The target is the copper chaperone PCu(A)C from Alphaproteobacteria.

Target sequence: MRLHAVPAALLALGLAATSPAHAHDYKAGPLKIGHPWSRATPGGARVAAGYLTVTNTGTEPDRLTGGAIEAAGRGELHTMSMEGGVMKMAPLADGLAIPPGQTVTLAPSGHHLMFLDLTTPLKKGERVKGTLRFERAGTVPVEFAVESLAAKAPETRSEKGPEAHDHGGHDHGH

Starting minibinder sequence: EDEDDKGKELLARKRFRLVGLNWELIAFRKGDDIYIKLKVNDKVYWFQAPGNVDMALIFINYVESE

A model of the two together, with the target as the first chain:
């Protein structure tokens, strides 16, 4: 009967912990997790990427140590760095630090989650259930929004590669 | 440019059209590493990763973000 706050507060509390109405934003203690997303995969793909932002509003450091999606066998953290004109991908075996007061971004141009052993294609417009693992905040259920292959991170630009050499022919499918 | 064509085993060579652009992907192994040459119209990108050629999809994402 009444209760003003009680029935609504109980429902709101339950939803606030895992709010689907805000599928692109999540909270885990002092961590704000923004916009987990992936790109659609071409047919036959065995790997997909995960991108997001994490803001640490607390006073203690945390660390992103991994993530997973239901459509893949496992997930790893990787980064990319330029060395001698070659972009090298390397695992972040120790995870990715999230210092107090800072926002860390996983985007196609930098750090990313890699979902391995993909069992079903990721289709534009889907949301794929998954998790993020943090050293201090623990395991956080999230959904990754699947964007088109053309979707871009906030930075979009063309740059010369380390080498320009052409081998002819047109014959490719994804 | 380095000597990417020496001592390498070709793993894949594909051309495709994606987001209105022409792409060419050449993947090869040199030692324990996978090297990927990715050409998008007039631009060429070089990537290196340990492991397998499936990582090319991550490199495509990188190129599209540039």
């Amino acid at each position: 009967m009444r209760l003003h706050a009680v029935p609504a507060a109980l429902l709101a509390l339950g939803l606030a912990a895992t709010s689907p109405a805000h599928a692109h934003d999540y909270k885990a203690g002092p961590l704000k997790i923004g916009h987990p997303w992936s790109r659609a995969t071409p047919g036959g793909a065995r790997v997909a990427a995960g991108y997001l932002t994490v803001t640490n509003t607390g006073t203690e450091p945390d660390r992103l140590t991994g993530g997973a999606i239901e459509a893949a066998g496992r997930g790893e953290l990787h980064t990319m760095s330029m060395e001698g004109g070659v972009m090298k991908m390397a695992p972040l075996a120790d995870g990715l630090a999230i210092p107090p007061g800072q926002t860390v971004t996983l985007a196609p141009s930098g750090h990313h989650l890699m979902f391995l052993d993909l069992t079903t294609p990721l289709k534009k417009g889907e949301r794929v259930k998954g998790t993020l693992r943090f050293e201090r905040a623990g395991t956080v259920p999230v959904e990754f929004a699947v964007e088109s292959l053309a979707a871009k991170a906030p930075e979009t630009r063309s740059e010369k590669g380390p080498e320009a050499h052409d081998h002819g022919g047109h014959d490719h499918g994804h | 440019e380095d000597e990417d064509d020496k001592g390498k085993e070709l793993l894949a060579r594909k051309r495709f059209r994606l987001v209105g652009l022409n792409w060419e992907l050449i993947a090869f192994r040199k030692g324990d590493d996978i090297y990927i040459k990715l050409k998008v119209n007039d631009k060429v990108y070089w990537f290196q990763a340990p492991g397998n050629v499936d990582m090319a999809l991550i490199f495509i994402n990188y190129v599209e973000s540039e």

All structures here are computed models of the binder with its target, and the binding outcomes are predictions drawn from them, not measurements.

The first variant, L57I, weakens the modelled interaction, so the starting sequence remains the working design. L57, on the binder's helix, rests against target P42 and A45, whereas the isoleucine version cannot be placed reliably. Branching close to the backbone may fit this spot less well.

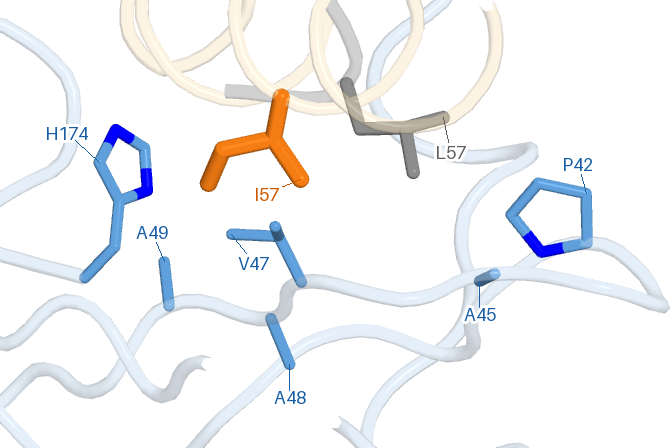
L57I near target P42, A45 and V47, with the old side chain in gray, the new one in orange and target residues in blue. In every panel, a dashed line is a polar contact in that particular model; only those that persist from model to model count as bonds in the text.

I60T also gives a weaker modelled interaction. The helix residue I60 only grazes target R39, yet threonine leaves the binding mode uncertain. So light a contact explains little, and the cost may lie in the stability of the binder's helix.

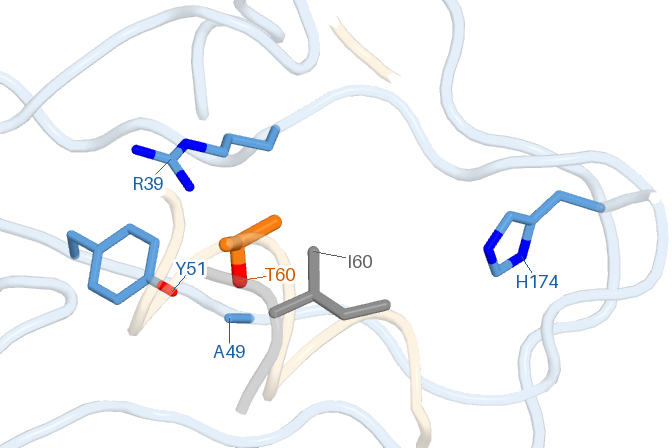
I60T, overlaid on the earlier pose, near target R39 and Y51.

With W46K, the modelled interaction gets stronger, and the mutation enters the working design. On the binder's fourth strand, both residues touch target V86 and form a backbone hydrogen bond with target M87. The binder shifts, however, bringing its A49 against target M89, which suggests that replacing the bulky ring lets the strand seat better.

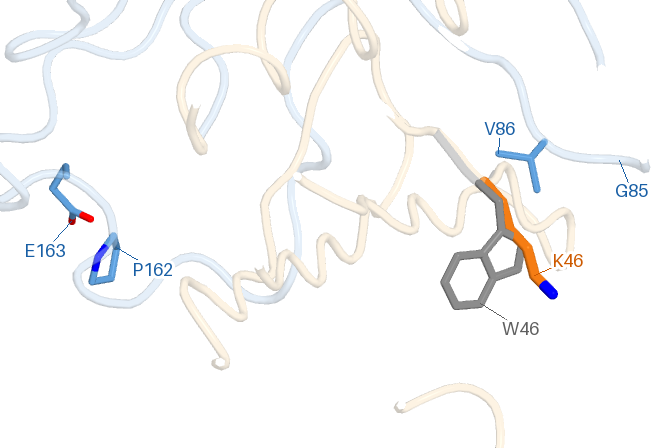
W46K beside target G85 and V86.

F16Y makes the modelled interaction much weaker. F16, on the binder's first strand, has no consistent target contact, and the variant has no dependable pose. The contacts do not explain this, though the added hydroxyl might disturb the binder's own packing.

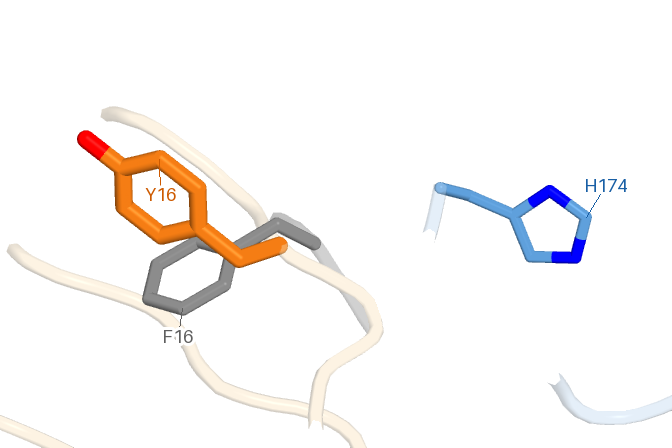
F16Y, overlaid on the earlier pose, with target H174.

Together, R17Q and N61D greatly weaken the modelled interaction and leave the binder's placement unresolved. R17, on the first strand, makes no lasting contact, but N61 on the helix hydrogen-bonds to target R39 and Y51 and lies against R39 and P108. Aspartate lacks the amide's hydrogen-bond donor and may be costly to bury even beside an arginine, although either mutation could be responsible.

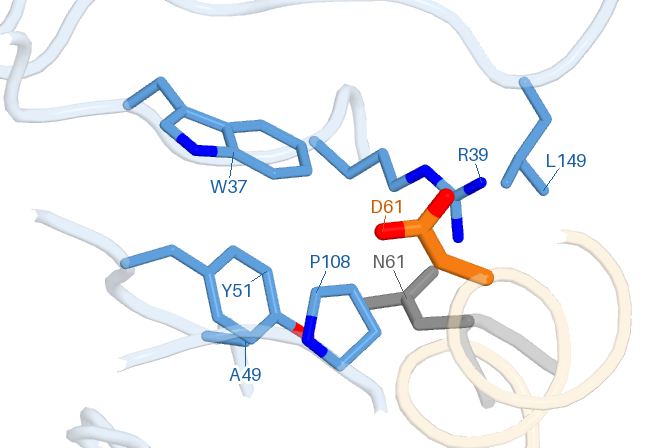
N61D, overlaid on the earlier pose, among target R39, Y51 and P108.

The pair A49S and M55R likewise leaves the modelled interaction far weaker. Binder A49 on the fourth strand touches target M89, and M55 on the helix touches target M114; after mutation, no reliable complex emerges. A hydroxyl and a charge probably suit these methionines poorly, but their effects cannot be separated.

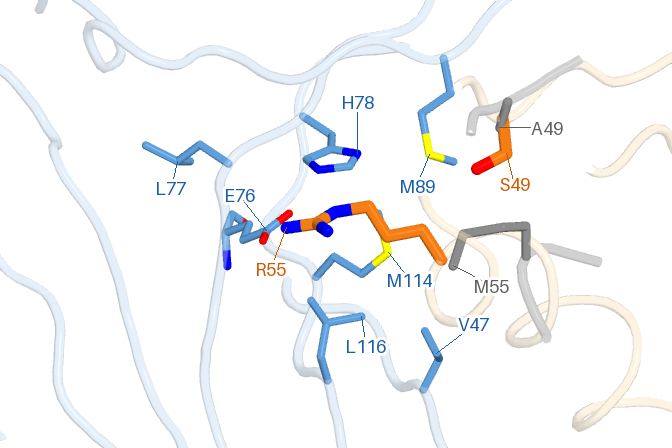
A49S and M55R, overlaid on the earlier pose, near target M89 and M114.

E64L makes the modelled interaction much stronger and joins W46K in the working design. Near the end of the helix, glutamate only brushes target R39 and L149, while the leucine variant has a backbone hydrogen bond to target K152. That bond does not require a leucine side chain, so the benefit may come from a better-seated helix end or from removing a charge near target L149.

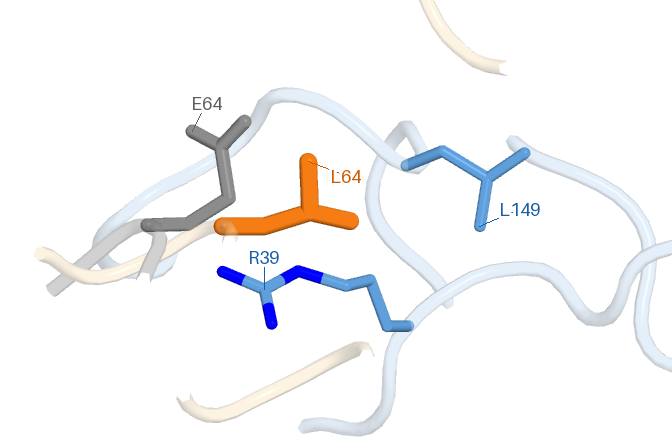
E64L beside target R39 and L149.

At the same position, L64F weakens the modelled interaction. Phenylalanine keeps the bond to target K152 and adds packing against target L149 and A150, while binder L57 picks up target A45. These added contacts do not account for the decline; perhaps the rigid ring is harder to accommodate. Leucine stays.

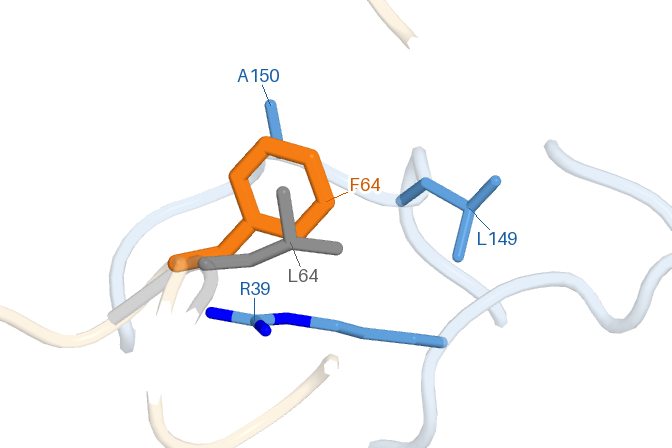
L64F with target R39, L149 and A150.

I58Y yields a weaker modelled interaction. From the middle of the helix, I58 reaches into a largely nonpolar pocket formed by target V47, A49, M89, H112 and M114. Tyrosine trades target V47 for M80 and hydrogen-bonds to H112, while binder N61 loses its bond to target Y51. The pocket seems to prefer a compact aliphatic group.

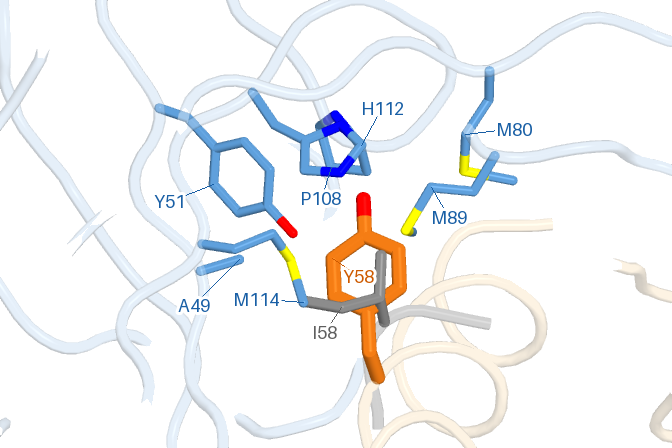
I58Y among target A49, M80, M89, H112 and M114.

Combining F28R and E66Q strengthens the modelled interaction, and both are carried forward. Position 28, on the second strand, has no persistent target contact with either side chain. The binder's terminal residue 66 moves its faint contact from target K152 to S109, and binder L64 now packs against target R39. That packing may contribute, but neither mutation can be credited alone.

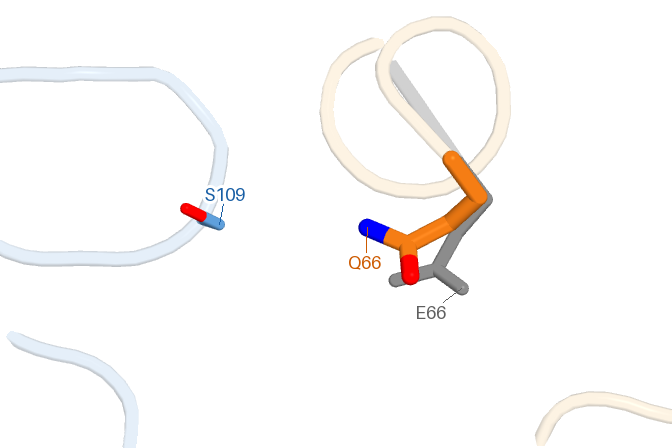
E66Q near target S109.

With F47Y and Y62L, the modelled interaction gets much weaker. Strand residue 47 still touches target M87, and helix residue 62 still touches target M80, M87 and S109. Elsewhere, binder V19, N61 and L64 lose their respective contacts with target A150, Y51 and R39, though binder S65 gains a hydrogen bond to R39. A changed fit around target M87 may spread across the interface, with either mutation as the source.

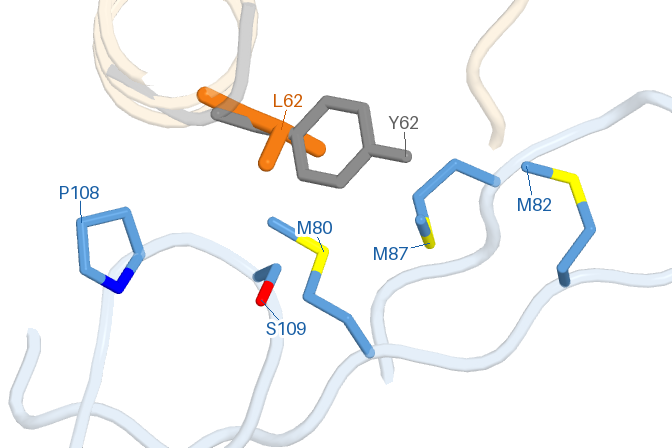
Y62L near target M80, M87 and S109.

F59I sharply weakens the modelled interaction. The phenylalanine on the helix lies against target M80 and M89, whereas isoleucine scarcely reaches M89. The binder shifts: its V53 meets target M114, but its L57 and L64 leave target V47 and R39. Methionine packs well against aromatic faces, so hydrophobicity alone appears insufficient here.

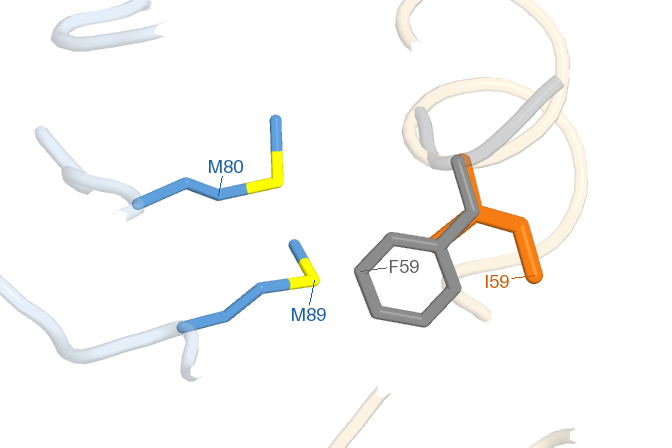
F59I beside target M80 and M89.

After D54I, the modelled interaction is weaker. D54, early in the helix, sits against target R46; isoleucine gives that up for a glancing contact with target V47, while binder S65 gains a hydrogen bond to target R39. An acidic residue plausibly suits both the nearby arginine and the start of a helix.

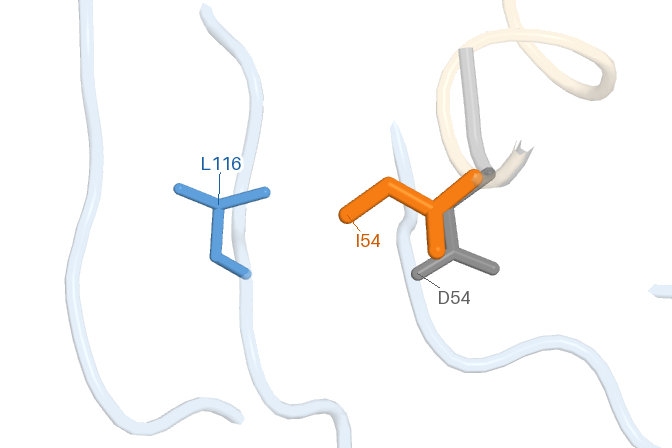
D54I with target L116, the earlier binder overlaid on the new pose.

F47K produces a far weaker modelled interaction. The ring on the fourth strand covers target M87, and with lysine the binder has no trustworthy placement. A flexible, charged chain is probably a poor substitute against this methionine.

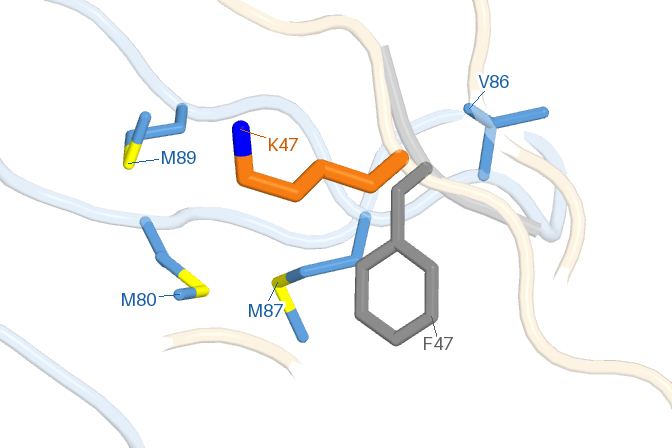
F47K, overlaid on the earlier pose, near target M80, M87 and M89.

When I58N is paired with Y62Q, the modelled interaction becomes much weaker. Asparagine retains only target V47 and M114 from the pocket. Glutamine leaves target M80 and M87 for Y51, P108 and H112, with hydrogen bonds to Y51 and, through backbone, S109. The binder shifts, gaining contacts with target M87, M89 and L116 but losing those with P42, L149 and A150. Lost nonpolar bulk on the helix is a likely cause, though each mutation's share is unknown.

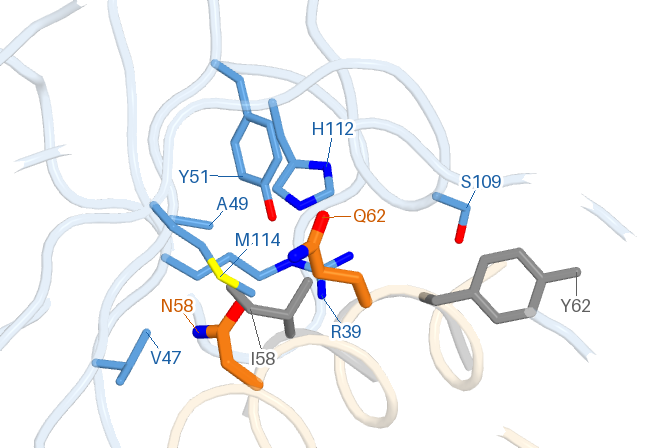
I58N and Y62Q among target V47, Y51, S109, H112 and M114.

I58H weakens the modelled interaction. Histidine hydrogen-bonds to target H112 and the backbone of P108 and reaches Y51 and M80, but lets go of target V47 and A49. Binder L64 also loses target R39. As with tyrosine, new polar bonds apparently fail to repay the loss of isoleucine's fit.

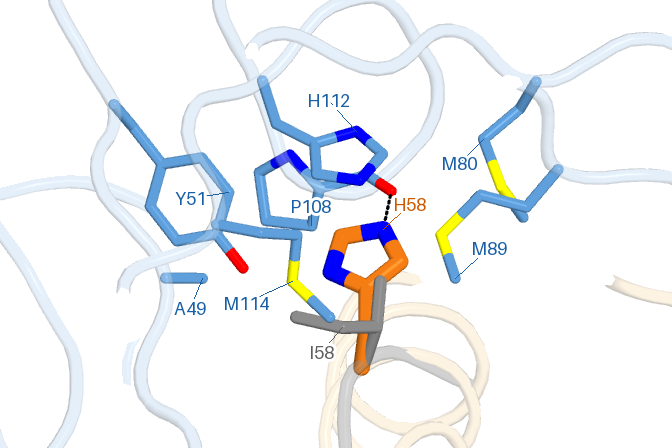
I58H among target Y51, M80, P108 and H112.

A49I leaves the modelled interaction much weaker. This binder strand position still touches target M89, but binder M55 loses M89 and binder L57 loses target V47. The larger side chain may hold the helix away from its preferred seat.

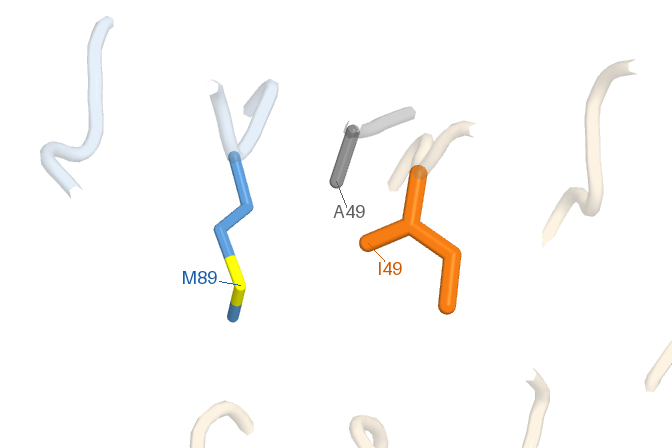
A49I beside target M89.

The best design carries F28R, W46K, E64L and E66Q. Its interface is confidently predicted, and its modelled interaction is much stronger than that of the starting design.

Final sequence: EDEDDKGKELLARKRFRLVGLNWELIARRKGDDIYIKLKVNDKVYKFQAPGNVDMALIFINYVLSQ

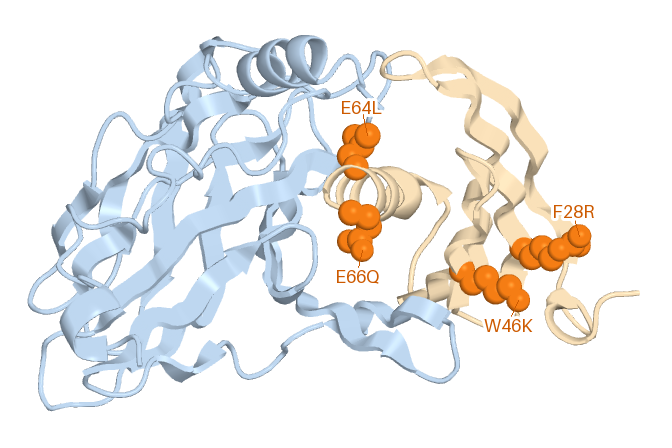
The final complex, with the target in pale blue, the binder in pale orange and side chains that differ from the start as orange spheres.

Against this target, the predictions favor a binder that pairs a strand with the backbone of target M87 and M89 and lays a helix across the neighboring methionine-rich surface. Binder K46 and Q48 supply the pairing, with lysine preferred to tryptophan at 46. The same strand does best with phenylalanine at 47 and a small alanine at 49.

On the helix, the favored residues are a compact, aliphatic I58 in the pocket and an aromatic F59 against target M80 and M89. Binder M55 and Y62 extend this packing and N61 bonds to target R39 and Y51, although these three are changed only in pairs. Toward the edges, the models prefer aspartate at 54 beside target R46 and leucine at 57 and 64, while binder L18 and V19 cover the target's L149 and A150 loop.

The predictions argue against adding charged or polar groups over the methionines, enlarging position 49, and trading a close nonpolar fit for extra hydrogen bonds. They also favor keeping binder F16 and I60, despite how little either touches the target.